Scientist: The target is UPF0145 protein MJ1170 from Methanocaldococcus: MILMITSTTDNLEGFKIVKYLGVVIGYGDDPDDALEDLIDVAEDMGANAVIGIRISNELTTEIISDENYAVPELTYYAYGTAVIVEKID

The starting nanobody, numbered sequentially along its chain, is: EVQLVESGGGLVQTGGSLRLSCTASGSISSMRRMGWYRQVPGTQYELVAGIKSSGTISYEDSVKGRFTISRDNAKNTLYLQMNSLKPEDTGMYYCAGKEKGQFPKSWGQGTQVTVSS

Co-folded model of the target and the binder:
């Protein structure tokens, strides 16, 4: 289990960025869910931190299978930059 | 893509019980969030019960104490135990889940629950 560091800032006090892995996006039904999703995606990339995090929402449409029934839903998304950081001595 | 298939619906008397099952084509352990939704005639779709990968469970107020959501990863199945059923529980019940980093959710085709008086 990797402890993921998250921040809305571009810097992490006491750490230096040693590798930029890329932009990550997570989705959810509420802000915490979207953030959890973001962290899971970043972990798969080998990150130990995600910086520059922003959370927003958008009204979306869910299509329920076989009925072609469209349901409006508020979807949250979180994005940031997945990085590898090292502690500064 | 994960496919979800519901079963266990049917006709039941008021006060009765049903157990819904939702079987996934892939491992349900890869699903970050799973839940049961329903459309009761004359209402909008609503989340009945949900479970996150963290283990957090939520229920709609009208079903608390009567319905229980659970997962069995070994059987690759999500369950909804429905007890003390009422006519207002009549509706189409859908299983839905969300894979990591994916939008939109995967939905099943639904299973009908009819509660007679």
């Amino acid at each position: 289990m990797i402890l993921m560091i998250t921040s809305t800032t571009d810097n992490l006090e006491g750490f230096k960025i040693v590798k930029y892995l890329g932009v990550v996006i997570g989705y959810g039904d509420d802000p915490d869910d979207a953030l959890e999703d973001l962290i899971d995606v970043a972990e798969d990339m080998g990150a130990n931190a995600v910086i520059g995090i922003r959370i927003s929402n958008e009204l979306t449409t869910e299509i329920i299978s076989d009925e072609n029934y469209a349901v409006p839903e508020l979807t949250y998304y979180a994005y940031g930059t997945a990085v590898i950081v090292e502690k500064i001595d | 893509e994960v496919q979800l298939v519901e079963s266990g619906g049917g006709l039941v008397q008021t006060g009765g019980s049903l157990r819904l099952s939702c079987t996934a084509s892939g491992s349900i352990s890869s699903m970050r969030r799973m839940g049961w939704y329903r459309q009761v005639p004359g209402t909008q779709y609503e989340l009945v019960a949900g479970i996150k990968s963290s283990g957090t469970i939520s229920y709609e107020d009208s079903v608390k104490g009567r319905f229980t959501i659970s997962r069995d990863n070994a059987k690759n199945t999500l369950y909804l135990q429905m007890n003390s059923l009422k006519p207002e529980d009549t509706g189409m019940y859908y299983c839905a889940g969300k894979e990591k980093g994916q939008f939109p959710k995967s939905w099943g085709q639904g299973t009908q629950v009819t509660v007679s008086s």

Colleague: All structures and effects here come from a prediction model and may not reflect real binding.

Scientist: In the binder's CDR3, Phe103 rests against target Tyr27, Thr60 and Thr75, while Lys105 forms salt bridges with target Asp29 and Glu73. Do Phe103Ile and Lys105Asn push affinity up or down?

Colleague: Far down, by prediction. The model cannot place this binder reliably, so its contacts are unknown. Removing an aromatic ring and a positive charge together may cost too much.

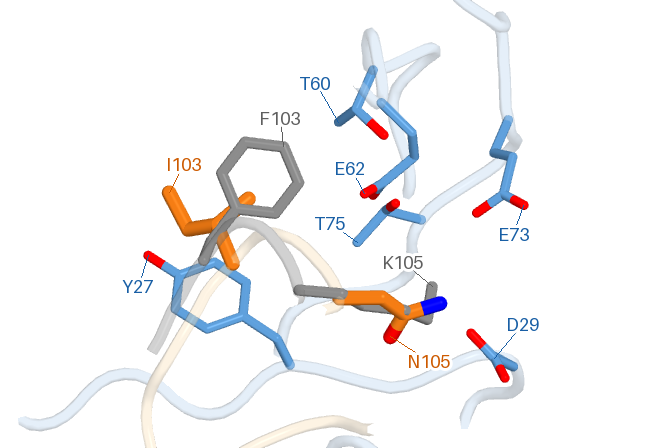
Phe103Ile and Lys105Asn near target Tyr27, Asp29, Thr60 and Glu73, with old side chains gray, new ones orange and target residues blue. Here and below, any dashes link polar atoms that lie close in one sampled model; the text goes by what most predictions agree on, which may be fewer bonds.

Scientist: Binder Pro104, beside that same Phe103, only grazes target Glu62. Is the Phe103Lys, Pro104His variant predicted to bind more strongly?

Colleague: Yes, it appears to, and it becomes the baseline. Lys103 still lies against target Tyr27 and Thr60 and adds a salt bridge to Glu58. His104 hydrogen-bonds to target Glu62 and the Thr61 backbone. Lysine's long hydrocarbon stem and charged tip probably suit these acidic strands, though either edit could be responsible.

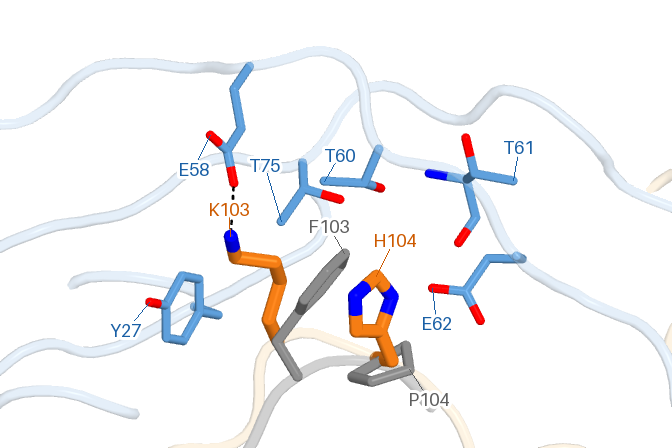
Phe103Lys and Pro104His with target Tyr27, Glu58, Thr60, Thr61 and Glu62.

Scientist: Thr56 and Ser58, in the binder's CDR2, have no lasting target contact. How do Thr56Ser and Ser58Thr look for binding?

Colleague: Unremarkable, with predicted binding about unchanged, so the baseline stays. Neither new residue engages the target, although binder Arg33 gains a hydrogen bond to the target's Tyr27 backbone.

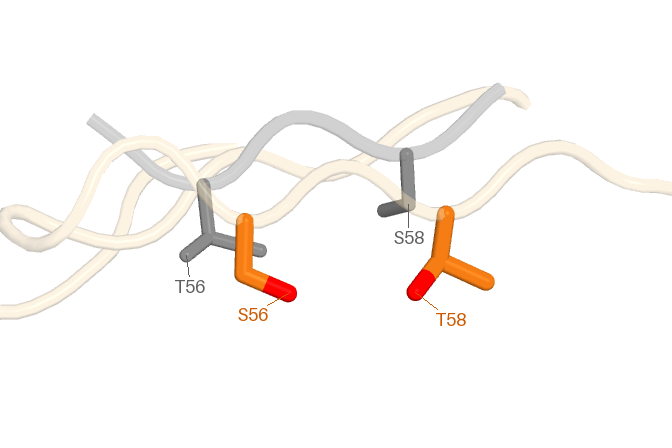
Thr56Ser and Ser58Thr, with no target residue close enough to draw.

Scientist: The binder's CDR2 Lys52 pairs with Asp33 on the target's helix, and its CDR3 Gly101 backbone hydrogen-bonds to target Asp37. Are Lys52Arg and Gly101Glu predicted to strengthen or weaken binding?

Colleague: To weaken it. Arg52 pairs with target Asp30 as well as Asp33, but Glu101 loses the backbone bond and leans on target Val41. A negative charge beside this acidic helix may outweigh the added contacts.

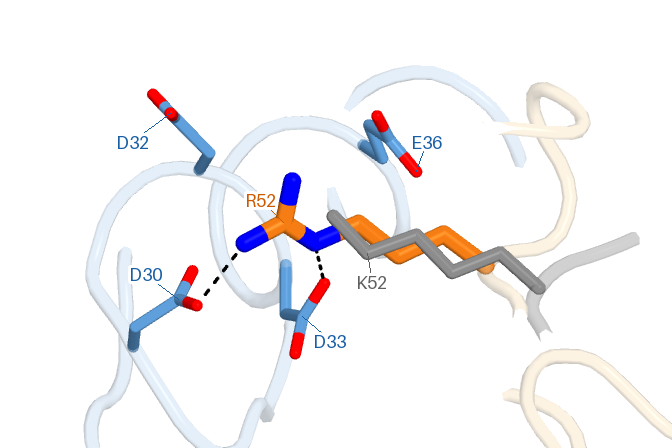
Lys52Arg with target Asp30, Asp32, Asp33 and Glu36.

Scientist: Binder Lys103 pairs with target Glu58, and binder Lys105 with Asp29 and Glu73. Evaluate the effect of Lys103Phe and Lys105Arg on affinity.

Colleague: Predicted affinity decreases. Arg105 keeps its partners and adds a salt bridge to target Glu62. Phe103 still covers target Tyr27 and Thr60 but cannot pair with Glu58, and binder His104 loses its bond to the target's Thr61 backbone. Those losses are the likelier cause.

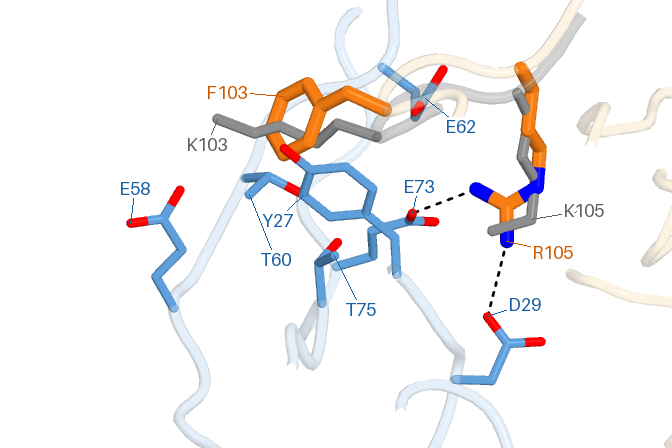
Lys103Phe and Lys105Arg with target Tyr27, Asp29, Glu58, Glu62 and Glu73.

Scientist: The binder's CDR1 Arg33 pairs with target Asp29 and Asp33, and its Lys103 spans target Tyr27, Thr60 and Glu58. Judge Arg33Tyr with Lys103Gly: does binding drop?

Colleague: Yes, it is predicted to drop. Tyr33 finds no stable partner, Gly103 hardly reaches the target, and binder His104 loses its hydrogen bonds. Glycine may leave that part of CDR3 too loose.

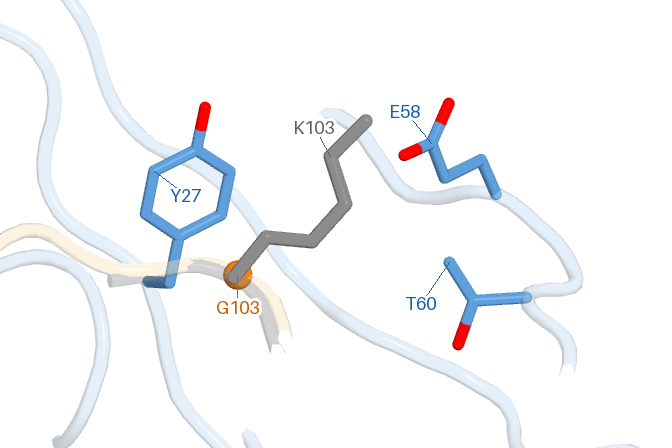
Lys103Gly with target Tyr27, Glu58 and Thr60.

Scientist: Neither Met31 in the binder's CDR1 nor its Thr56 holds a target contact. Do Met31Phe and Thr56Ser move affinity up or down?

Colleague: Up, in the prediction, making this the baseline. Neither new residue engages the target, but binder Arg32 gains contacts with target Asp33 and Asp40, and binder Lys52 pairs with Glu36. Phe31 might reposition CDR1, since Thr56Ser made no apparent difference alongside Ser58Thr, but that is an inference.

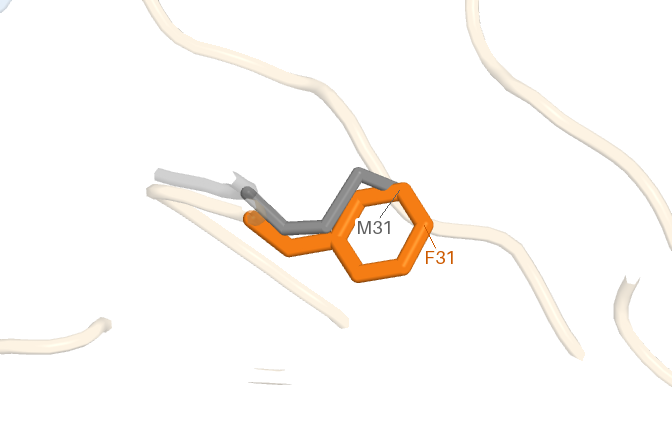
Met31Phe, with no target residue near enough to show.

Scientist: The binder's CDR3 Lys100 lies along target Asp40 and Val41 and pairs with Asp44, while its Lys103 reaches target Glu58. Is the Lys100Arg, Lys103Pro variant predicted to bind more strongly?

Colleague: No, it appears to bind more weakly. Arg100 keeps the salt bridge but loses the packing along the helix. Pro103 retains only target Tyr27, and its ring restricts the backbone. Either change could hurt.

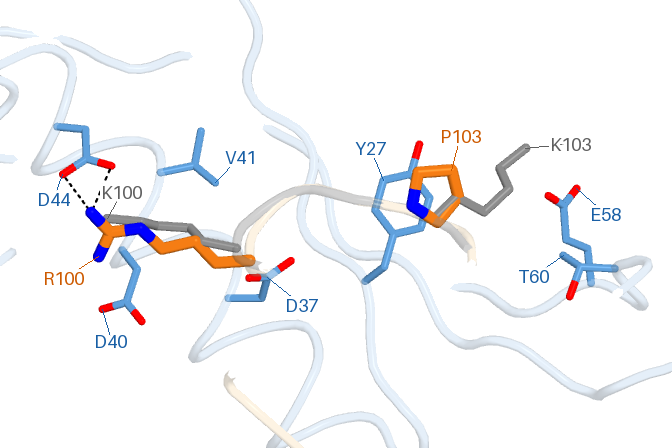
Lys100Arg and Lys103Pro with target Tyr27, Asp40, Val41, Asp44 and Glu58.

Scientist: Binder Lys100 pairs with target Asp44, and binder Lys105 with Asp29 and Glu73. How do Lys100Gly and Lys105Asn look?

Colleague: Poor; predicted binding deteriorates. Gly100 merely brushes the helix, and Asn105 holds target Glu62 through a backbone bond and packing, without salt bridges. Binder Arg32 and Lys52 also let go of target Glu36. Less charge attraction and less packing plausibly combine here.

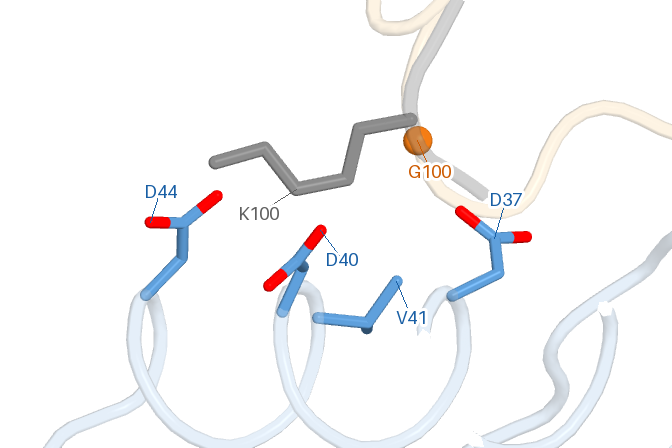
Lys100Gly with target Asp37, Asp40, Val41 and Asp44.

Scientist: Binder Arg33 and Lys105 share target Asp29, and also pair with target Asp33 and Glu73 respectively. Are Arg33Asp and Lys105Arg predicted to strengthen or weaken binding?

Colleague: Neither; predicted binding stays about the same, and the baseline stands. Arg105 keeps lysine's partners, but the binder's new Asp33 sits near like charges, target Asp29 and Asp33. Other contacts shift, and new salt bridges from binder Lys52 to target Asp30 and binder Lys98 to target Asp29 may offset the repulsion.

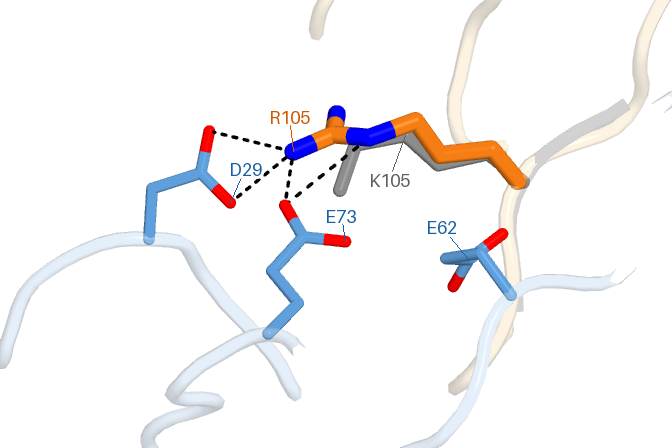
Lys105Arg with target Asp29, Glu62 and Glu73.

Scientist: Binder Lys52 now pairs with target Asp33 and Glu36, and binder Lys105 still with Asp29 and Glu73. Evaluate Lys52Phe with Lys105Glu.

Colleague: Predicted affinity decreases sharply, and no dependable bound arrangement emerges. Removing one positive charge and reversing another probably suits this acidic surface badly.

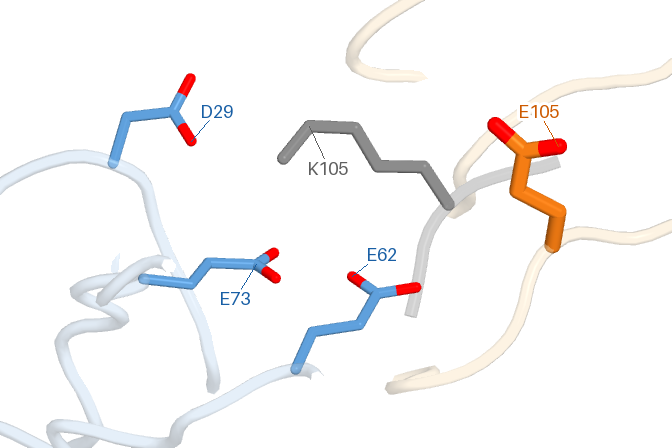
Lys105Glu with target Asp29, Glu62 and Glu73.

Scientist: The binder's CDR3 Glu99 just skims target Asp37, and its Lys103 contacts target Tyr27, Thr60 and Glu58. Judge Glu99Lys with Lys103Ser: does binding drop?

Colleague: Yes, the model has it dropping. Lys99 gains no salt bridge, Ser103 keeps only target Tyr27, and binder His104 loses its bond to target Thr61. Extra positive charge without a partner apparently cannot replace a well-placed lysine.

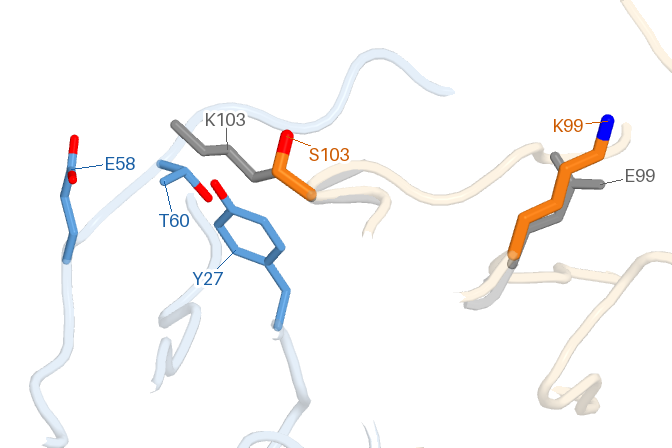
Glu99Lys and Lys103Ser, with target Tyr27, Glu58 and Thr60.

Scientist: Binder Lys100 contacts target Asp40, Val41 and Asp44, and binder Gly101 bonds to Asp37. Do Lys100Asn and Gly101Arg send affinity up or down?

Colleague: A long way down, by prediction. Arg101 keeps the backbone bond and takes over target Val41 and Asp44, while Asn100 scarcely meets the helix. Binder Arg32 loses its salt bridge to target Asp33, and binder Lys98 its bond to the Tyr27 backbone. A bulky residue replacing glycine may distort the fit.

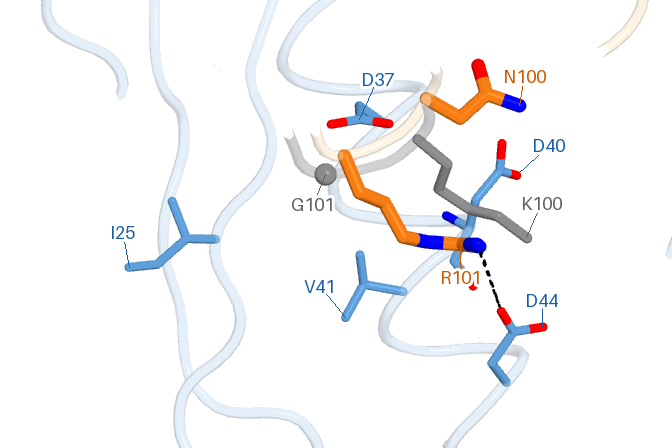
Lys100Asn and Gly101Arg with target Asp37, Asp40, Val41 and Asp44.

Scientist: In the binder's CDR1, Ser30 has no lasting contact, while Arg33 presses against and pairs with target Asp29 and Asp33. Is the Ser30Ile, Arg33Lys variant predicted to bind more strongly?

Colleague: Yes, it appears stronger and becomes the baseline. Lys33 keeps the salt bridges with less packing, and Ile30 stays off the target. The contacts don't explain the gain.

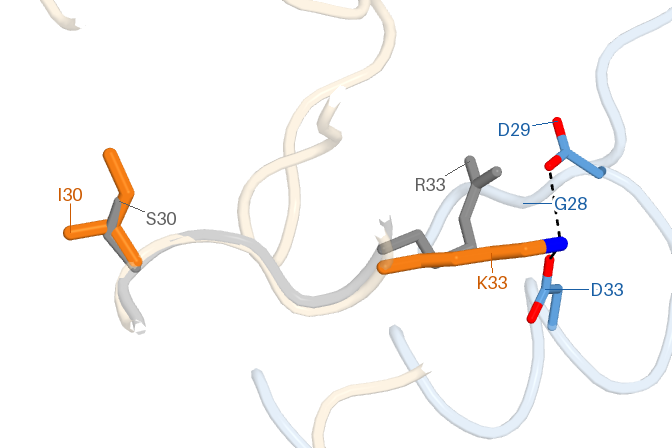
Ser30Ile and Arg33Lys with target Gly28, Asp29 and Asp33.

Scientist: The binder's CDR1 Arg32 pairs with target Asp33, Glu36 and Asp37 and leans on Asp40, while its Gly101 bonds to Asp37. How do Arg32Lys and Gly101Asn look?

Colleague: Poor, with predicted binding weaker. Lys32 pairs only with target Asp40. Asn101 keeps the backbone bond and meets target Val41, while binder His104 loses target Thr61. Glycine may again be missed, though the edits cannot be separated.

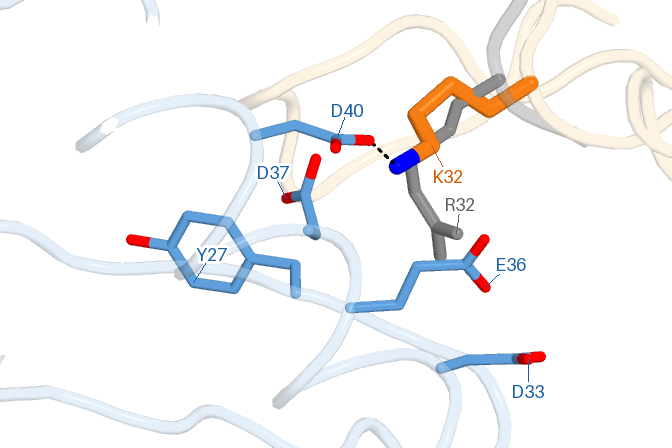
Arg32Lys with target Asp33, Glu36, Asp37 and Asp40.

Scientist: Binder Arg32 and Lys100 together cover the target's helix from Asp33 to Asp44. Are Arg32Ala and Lys100Thr predicted to strengthen or weaken binding?

Colleague: Neither; predicted binding is comparable, so the baseline remains. Ala32 makes no lasting contact, and Thr100 packs against target Asp40 and Val41 without a salt bridge. The contacts don't account for this tolerance, but exposed salt bridges can contribute little because water competes for the charges.

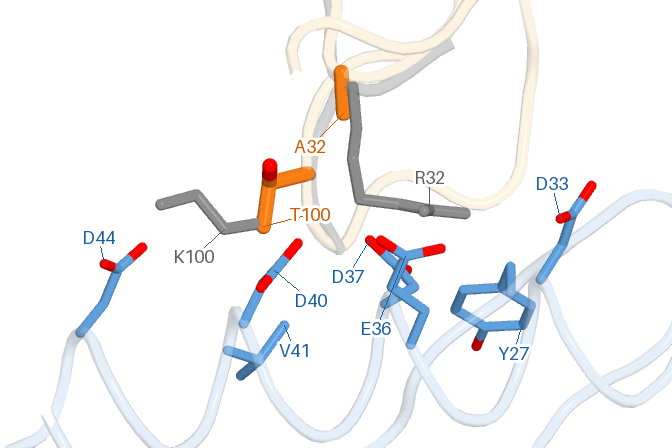
Arg32Ala and Lys100Thr with target Asp33, Glu36, Asp37, Asp40, Val41 and Asp44.

Scientist: Binder Arg32 pairs with the helix's acidic residues, and binder Lys103 with target Glu58. Evaluate Arg32His with Lys103Asp.

Colleague: Predicted affinity decreases. His32 stays on the helix and hydrogen-bonds to target Asp40. Asp103 brings a like charge near target Glu58, and binder His104 loses its hydrogen bonds. Since alanine was tolerated at 32, the charge reversal is the stronger suspect.

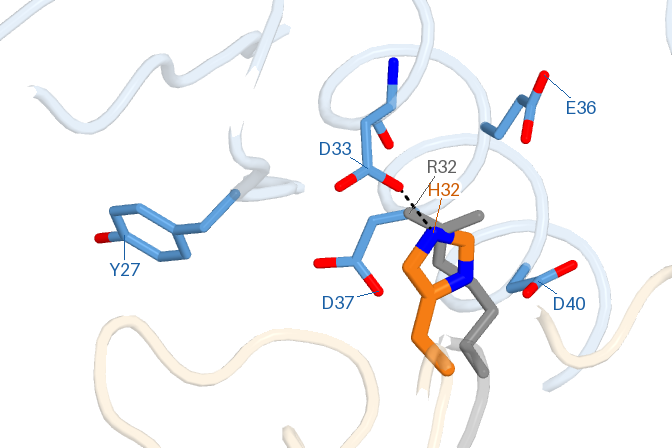
Arg32His with target Asp33, Glu36, Asp37 and Asp40.

Scientist: Binder Glu99 only brushes target Asp37, and binder Lys105 pairs with Asp29 and Glu73. Judge Glu99Pro with Lys105Leu: does binding drop?

Colleague: Yes, it is expected to drop. Leu105 keeps the backbone bond to target Glu62 but cannot form salt bridges. Pro99 stays off the target and may bend CDR3, as binder Lys100 loses its packing against target Asp40 and Val41.

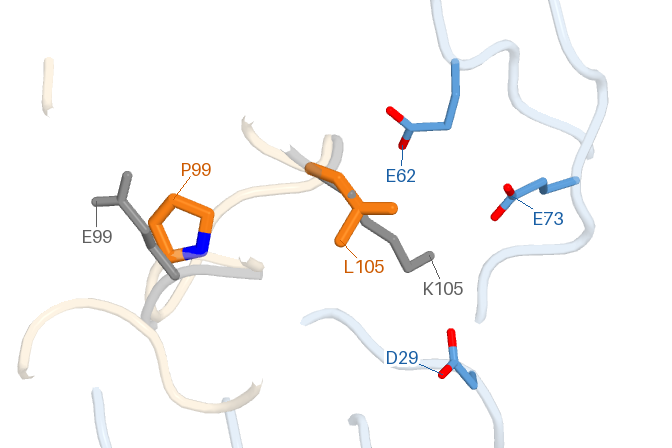
Glu99Pro and Lys105Leu with target Asp29, Glu62 and Glu73.

Scientist: Which design is best overall?

Colleague: The baseline carrying Ser30Ile, Met31Phe, Arg33Lys, Thr56Ser, Phe103Lys and Pro104His. It is predicted to bind far better than the start, with a confidently modelled interface: EVQLVESGGGLVQTGGSLRLSCTASGSISIFRKMGWYRQVPGTQYELVAGIKSSGSISYEDSVKGRFTISRDNAKNTLYLQMNSLKPEDTGMYYCAGKEKGQKHKSWGQGTQVTVSS

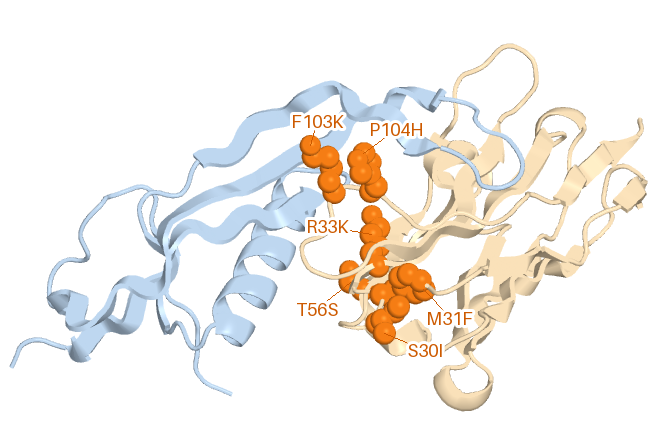
The final complex, target pale blue and binder pale orange, with side chains that differ from the start as orange spheres.

Scientist: What does this target want from a binder?

Colleague: The predictions favor well-placed positive charge against its acidic surface, especially from CDR3, though every step paired edits, so single positions are inferred. They favor binder Lys103 across target Tyr27 and Thr60 to Glu58, His104 hydrogen-bonding to target Thr61 and Glu62, and a positive residue at 105 for target Asp29 and Glu73.

Along the helix, they favor glycine at binder 101, lysine at 52, and a residue at 100 that packs against target Asp40 and Val41. Binder Arg32 and Lys33 also meet acidic partners, but those charges seem more dispensable. Binder Lys98 holds target Tyr27, and framework Tyr45, Tyr94 and Trp107 supply aromatic packing around target Ile64.

The predictions disfavor replacing binder Lys103, removing or reversing the charge at 105, and putting a side chain at 101.